# Varying an antibody against a Plantactinospora flavin reductase

The target is a flavin reductase from Plantactinospora, possibly just one domain of it.

Target sequence: MYGPHARFRPHTPARPSFRCRTCGAPWPCQPARLGLLRAYRDNRIGLLVYLASQLQHALQDLPTTDPRELSARIVYWLPRSRPP

The site consists of loops with adjoining strand and helix segments. It mixes positively charged arginines with proline, alanine and glycine. The binder is an antibody Fv, a pair of heavy-chain and light-chain variable domains.

Starting design: VH: QVQLVQSGAEVKKPGSSVKVSCKASGYTFTNPLIHWVRQAPGQGLEWMGEIATYQGYTDYNQRFKGRVTITADESTSTAYMELSSLRSEDTAVYYCARLKLRPPSGEDIWGQGTLVTVSS VL: DIVMTQTPLSLSVTPGQPASISCRSSQSLVDDDGDNLLHWYLQKPGQSPQLLIYEASNRASGVPDRFSGSGSGTDFTLKISRVEAEDVGVYYCMQALFLPFTFGQGTKLEIK

Numbering runs sequentially along each chain, not by an antibody convention. All structures and binding effects here are computed predictions, not measurements. Each trial alters the reference, meaning the best design so far, and is compared with it.

## Trial 1

Heavy-chain Q55D changes a CDR-H2 residue resting against target R33, and light-chain D35L changes a CDR-L1 residue grazing target R9. Predicted affinity roughly equals that of the reference, which stays.

The pose shifts, D55 forms a salt bridge with target R33, and L35 makes no lasting contact. The bridge may add little, or the changes may offset each other.

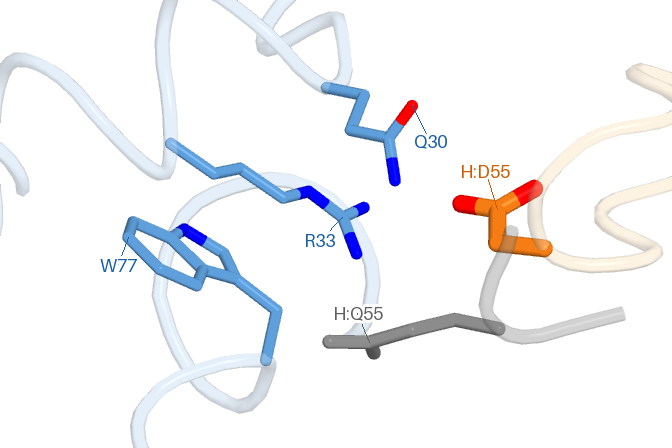
Heavy-chain Q55D is shown with the old side chain gray, the new one orange, and target Q30, R33 and W77 blue. These views use one predicted model apiece and draw its polar contacts as dashes; the text follows the consensus of the predictions, so the two can differ.

## Trial 2

Heavy-chain L33I changes a CDR-H1 leucine lying against target P26. The mutation boosts predicted affinity, and this variant becomes the reference.

I33 touches both A25 and P26 of the target. Isoleucine branches closer to the backbone than leucine, which probably suits this small nonpolar patch.

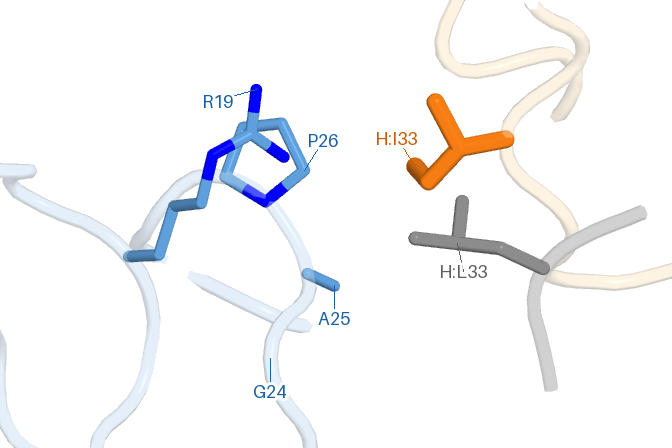
Heavy-chain L33I is shown with target R19, G24, A25 and P26.

## Trial 3

Heavy-chain E50P replaces a CDR-H2 glutamate salt-bridged to target R19. The modelled grip loosens greatly, and the change is dropped.

The binder adopts a different pose, with P50 against target I45. Losing the charge pair is a likely cause, though proline may also distort the backbone.

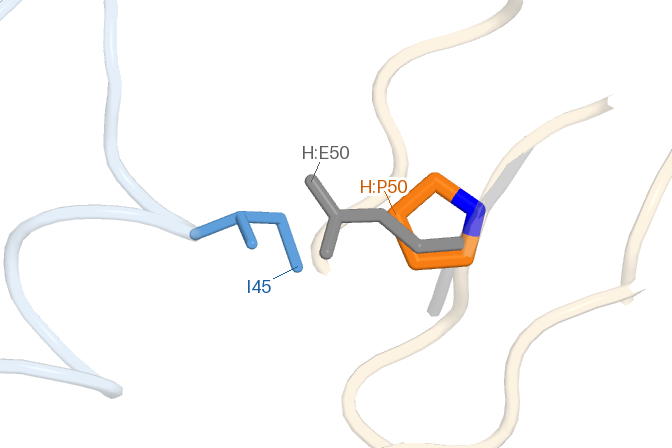
Heavy-chain E50P is shown with target I45, the old binder overlaid on the new pose.

## Trial 4

Heavy-chain D59Q, R102Y and P104W come together. D59 in CDR-H2 hydrogen-bonds to target T65. In CDR-H3, R102 touches target R21 and G24 near the like-charged R9, while P104 has no stable partner. The predicted binding verdict is about steady, so the reference stands.

Y102 keeps the R21 and G24 contacts and hydrogen-bonds to target S17, whereas Q59 and W104 only brush the target. Gains and losses may cancel.

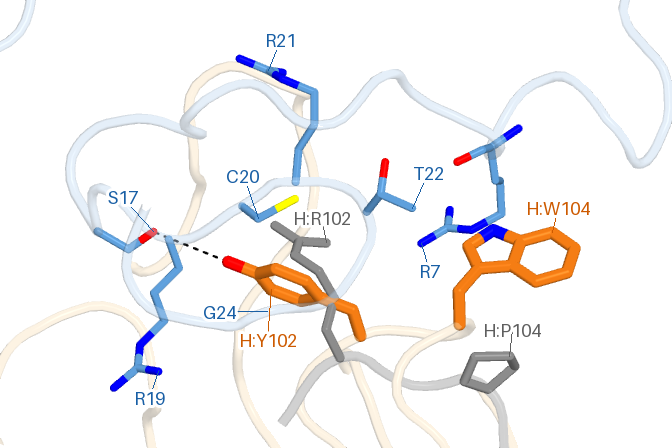
Heavy-chain R102Y and P104W appear with target residues including S17, R21, T22 and G24.

## Trial 5

Heavy-chain Y57R and R102K accompany light-chain L97F. Y57 in CDR-H2 lies against target P26 and R73, hydrogen-bonding to R33 and the R73 backbone. R102 touches target R21 and G24, and L97 in CDR-L3 meets target P16. Computed affinity decreases, and the reference is kept.

R57 lacks the tyrosine's hydrogen bonds and brings positive charge near target R73, a plausible but unisolated cause. K102 touches target A14 and R21, and F97 stays on P16.

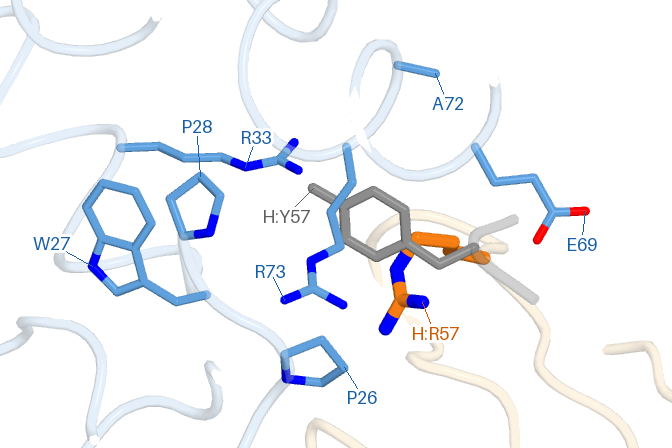
Heavy-chain Y57R appears with target residues including P26, R33 and R73.

## Trial 6

Heavy-chain Y54F alters a CDR-H2 contact with target Q30, and light-chain F101L alters a faint CDR-L3 contact with target R19. The predicted verdict is a large loss, and neither is retained.

The complex cannot be modelled reliably, so contacts cannot explain the result or show which change is responsible.

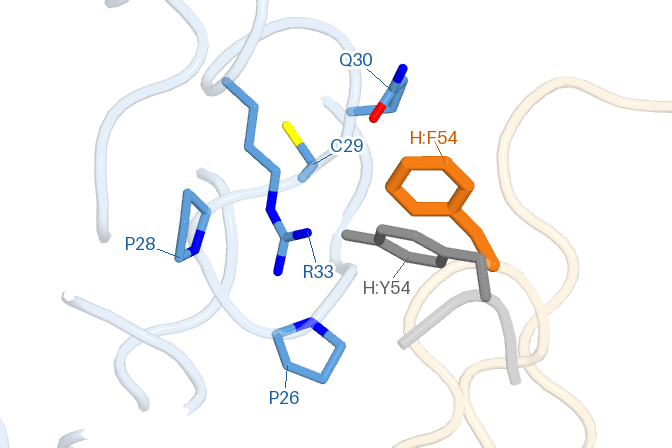
Heavy-chain Y54F appears with target residues including P28, Q30 and R33.

## Trial 7

Heavy-chain I33W enlarges the residue touching target A25 and P26, while light-chain E55D shortens a CDR-L2 residue with no lasting contact. Predicted affinity trails that of the reference, which stays.

W33 meets target R19 and P26 and hydrogen-bonds to the G24 backbone, and D55 remains unengaged. The pose shifts, and heavy-chain R102 loses target G24. The bulky ring may displace its neighbours.

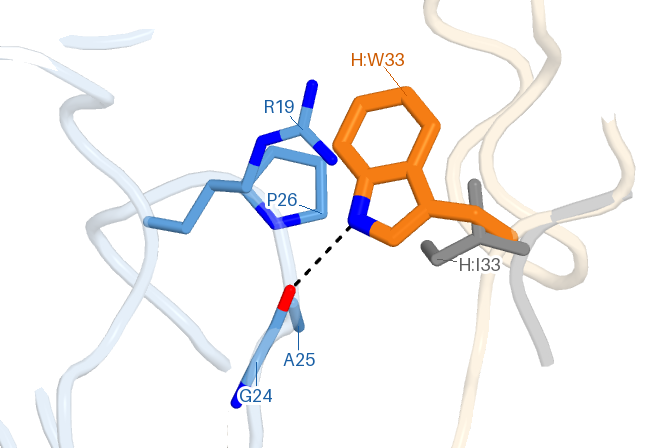
Heavy-chain I33W is shown with target R19, G24, A25 and P26, the old binder overlaid on the new pose.

## Trial 8

Heavy-chain N31D and I33L join light-chain D33E. N31 in CDR-H1 grazes target Q30, I33 covers target A25 and P26, and D33 in CDR-L1 forms salt bridges with target R9 and R21. The mutations compromise predicted affinity and are dropped.

Heavy-chain D31 has no stable contact, heavy-chain L33 loses A25, and light-chain E33 keeps only R21. Trial 2 suggests that the return to leucine explains at least part of the decline.

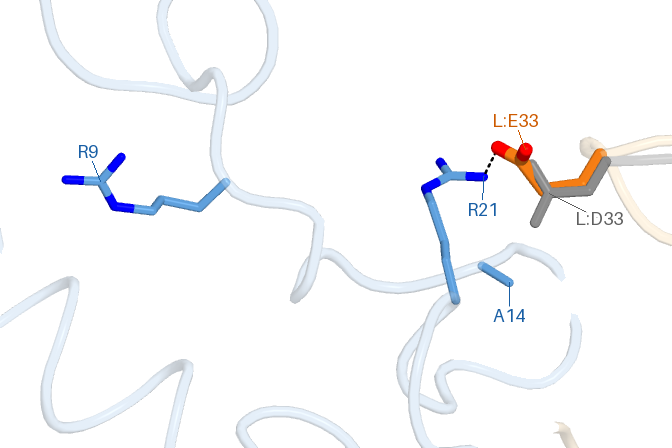
Light-chain D33E is shown with target R9, A14 and R21.

## Trial 9

Heavy-chain R102S shortens the side chain lying against target R21 and G24, near R9. The modelled grip loosens, and the reference stands.

The pose shifts, and S102 only skims target G24. Lost contact surface probably outweighs any relief from charge repulsion.

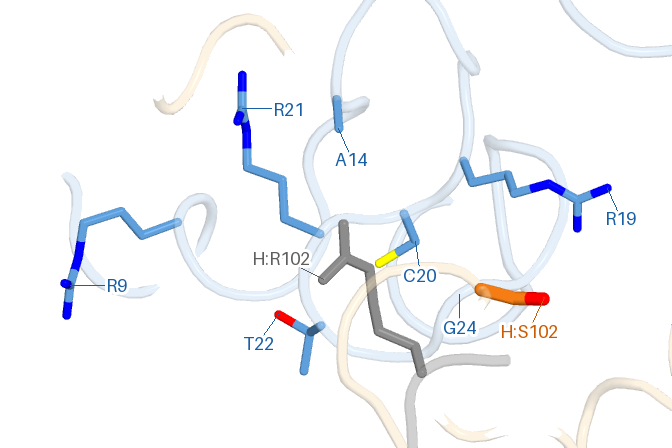
Heavy-chain R102S appears with target residues including R9, R21 and G24.

## Trial 10

Heavy-chain R102Q and P104L come with light-chain D33Y. R102 touches target R21 and G24, P104 is unengaged, and D33 pairs with target R9 and R21. Computed affinity is roughly maintained, leaving the reference in place.

Q102 meets target C23 and G24, and L104 reaches target T22. Y33 touches target A14 and R21 and hydrogen-bonds to T12. These contacts may compensate for the lost salt bridges, including that between light-chain D32 and target R21.

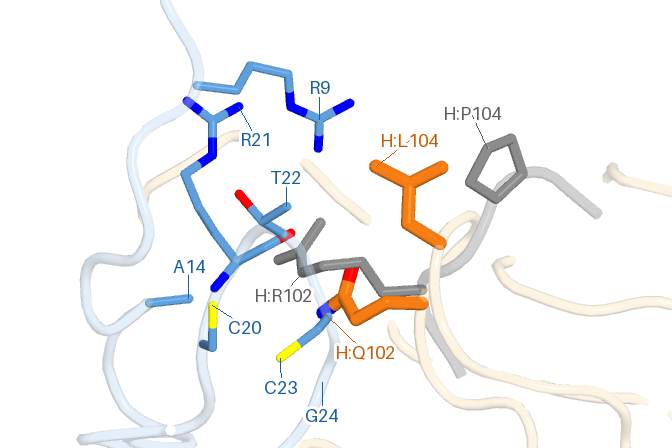
Heavy-chain R102Q and P104L appear with target residues including T22, C23 and G24.

## Trial 11

Heavy-chain N31I and I33F replace, respectively, a residue grazing target Q30 and one covering target A25 and P26. The predicted binding verdict is much worse, and both are discarded.

I31 has no lasting contact, and F33 sits on target G24 and A25, losing P26. As with tryptophan, an aromatic ring may fit poorly here, although N31I could contribute.

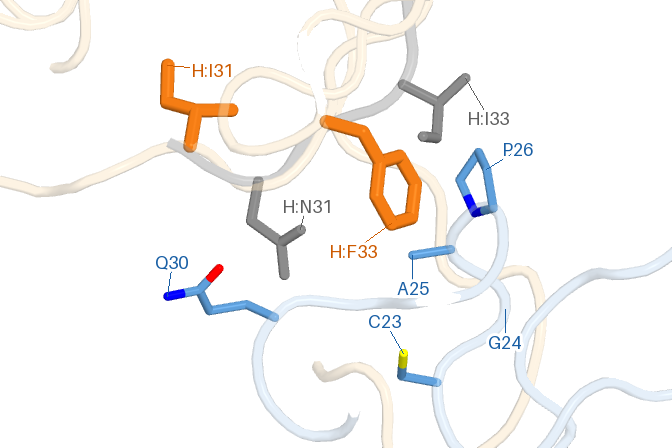
Heavy-chain I33F and N31I appear with target residues including G24, A25, P26 and Q30.

## Trial 12

Light-chain D32M and D35L remove negative charge from CDR-L1. D32 touches target A14 and R15, hydrogen-bonds to the R15 backbone and pairs with R21. In this reference, D35 forms a salt bridge with target R9. The predicted verdict is a loss, so the reference stays.

M32 retains the backbone-to-backbone bond with R15, but neither new side chain can form a salt bridge. Poorer charge matching is the likely cost.

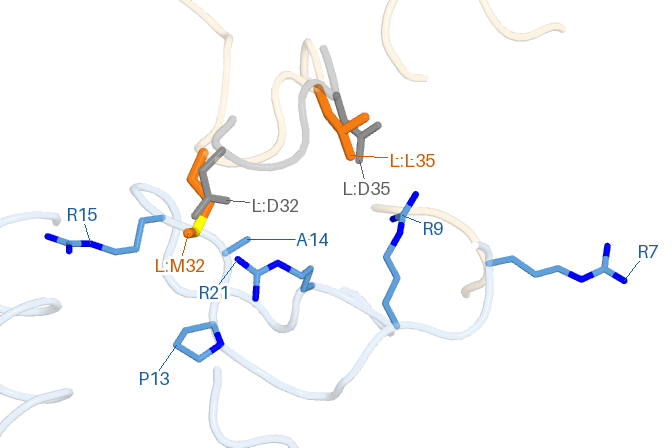
Light-chain D32M and D35L appear with target residues including R9, A14, R15 and R21.

## Trial 13

Heavy-chain P104S in CDR-H3 and light-chain V30E in CDR-L1 replace residues without stable target contacts. Predicted affinity exceeds that of the reference, and both changes carry forward.

S104 rests against target T22, and heavy-chain S105 gains a hydrogen bond to the target C23 backbone. Serine may let the loop settle closer. E30 has no lasting contact but could attract the arginine-rich site from a distance, so neither change earns sole credit.

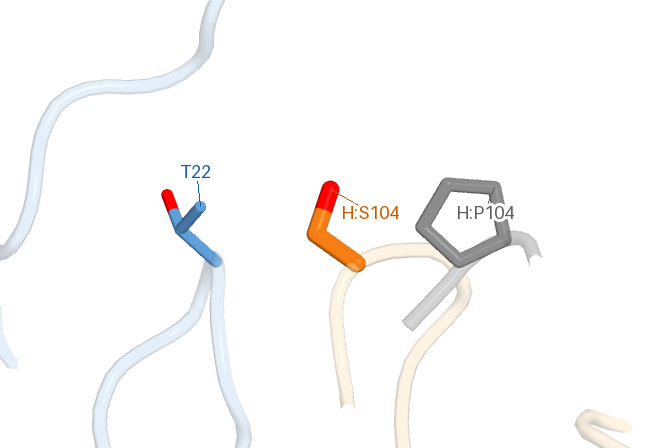
Heavy-chain P104S is shown with target T22, the old binder overlaid on the new pose.

## Trial 14

Light-chain D31K and D32Y alter CDR-L1. D31 skims target A14, R15 and P16, while D32 bonds to the target R15 backbone and pairs with R21. The mutations severely compromise predicted affinity and are dropped.

No reliable pose emerges, so the new contacts are unknown. Replacing acids with a positive charge and a bulky ring plausibly suits the nearby arginines poorly.

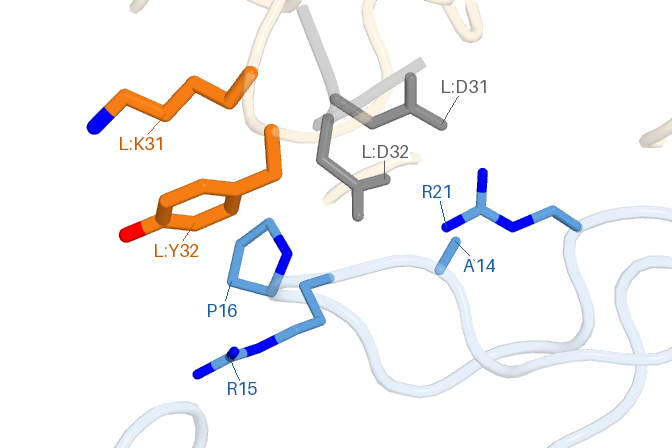
Light-chain D31K and D32Y are shown with target A14, R15, P16 and R21.

## Trial 15

Heavy-chain T30S, I33V and Y54G all reduce side-chain size. T30 in CDR-H1 is unengaged, and I33 covers target A25 and P26. Y54 now touches target R33 and hydrogen-bonds to the P28 backbone. The modelled grip tightens, and this variant becomes the reference.

V33 keeps A25, while S30 and G54 have no stable contacts. Heavy-chain Q55 gains a hydrogen bond to target Q30. Heavy-chain Y57 gains one to the target P28 backbone but loses one to R73. Removing bulk may let these neighbours settle, though no single change is isolated.

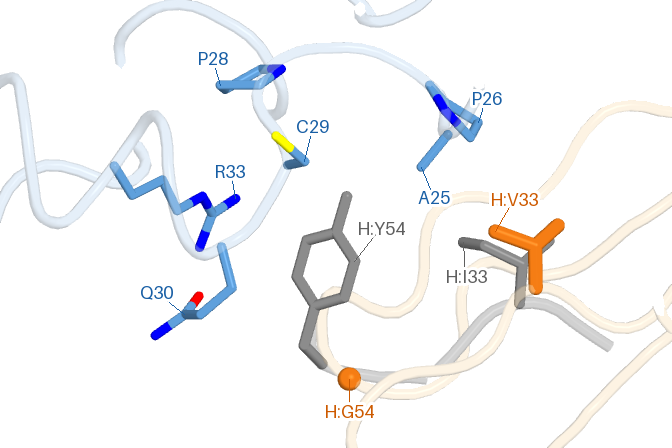
Heavy-chain I33V and Y54G appear with target residues including A25, P28, Q30 and R33.

## What this target wants

The best design comes from trial 15, with a confidently modelled interface and far better predicted binding than the start. It carries heavy-chain T30S, L33V, Y54G and P104S, plus light-chain V30E.

Final design: VH: QVQLVQSGAEVKKPGSSVKVSCKASGYTFSNPVIHWVRQAPGQGLEWMGEIATGQGYTDYNQRFKGRVTITADESTSTAYMELSSLRSEDTAVYYCARLKLRPSSGEDIWGQGTLVTVSS VL: DIVMTQTPLSLSVTPGQPASISCRSSQSLEDDDGDNLLHWYLQKPGQSPQLLIYEASNRASGVPDRFSGSGSGTDFTLKISRVEAEDVGVYYCMQALFLPFTFGQGTKLEIK

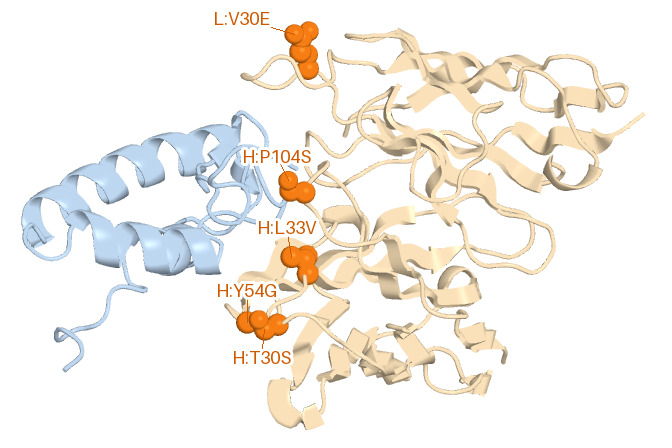
The final complex shows the target in pale blue and the binder in pale orange, with side chains differing from the start as orange spheres.

The predictions favor acids facing the target's arginines: heavy-chain E50 at R19, heavy-chain D59 at R73, and light-chain D32 and D33 at R21. D59 and D33 appear replaceable in some combinations. Nonpolar light-chain L97 and F98 cover target P16, while light-chain F101 meets target R19.

On the heavy chain, they favor a compact, beta-branched residue at 33 against target A25, and tyrosine at 57 for surface contact and hydrogen bonds around target P28 and R33. Heavy-chain position 102 seems to need reach more than charge. Heavy-chain G54 and S104 are favored too, though only tested alongside other changes.

The predictions argue against proline at heavy-chain 50 and serine at heavy-chain 102. With less certainty, because the changes come in groups, they also disfavor aromatic rings at heavy-chain 33, positive charge at heavy-chain 57 or light-chain 31, and loss of the acid at light-chain 32.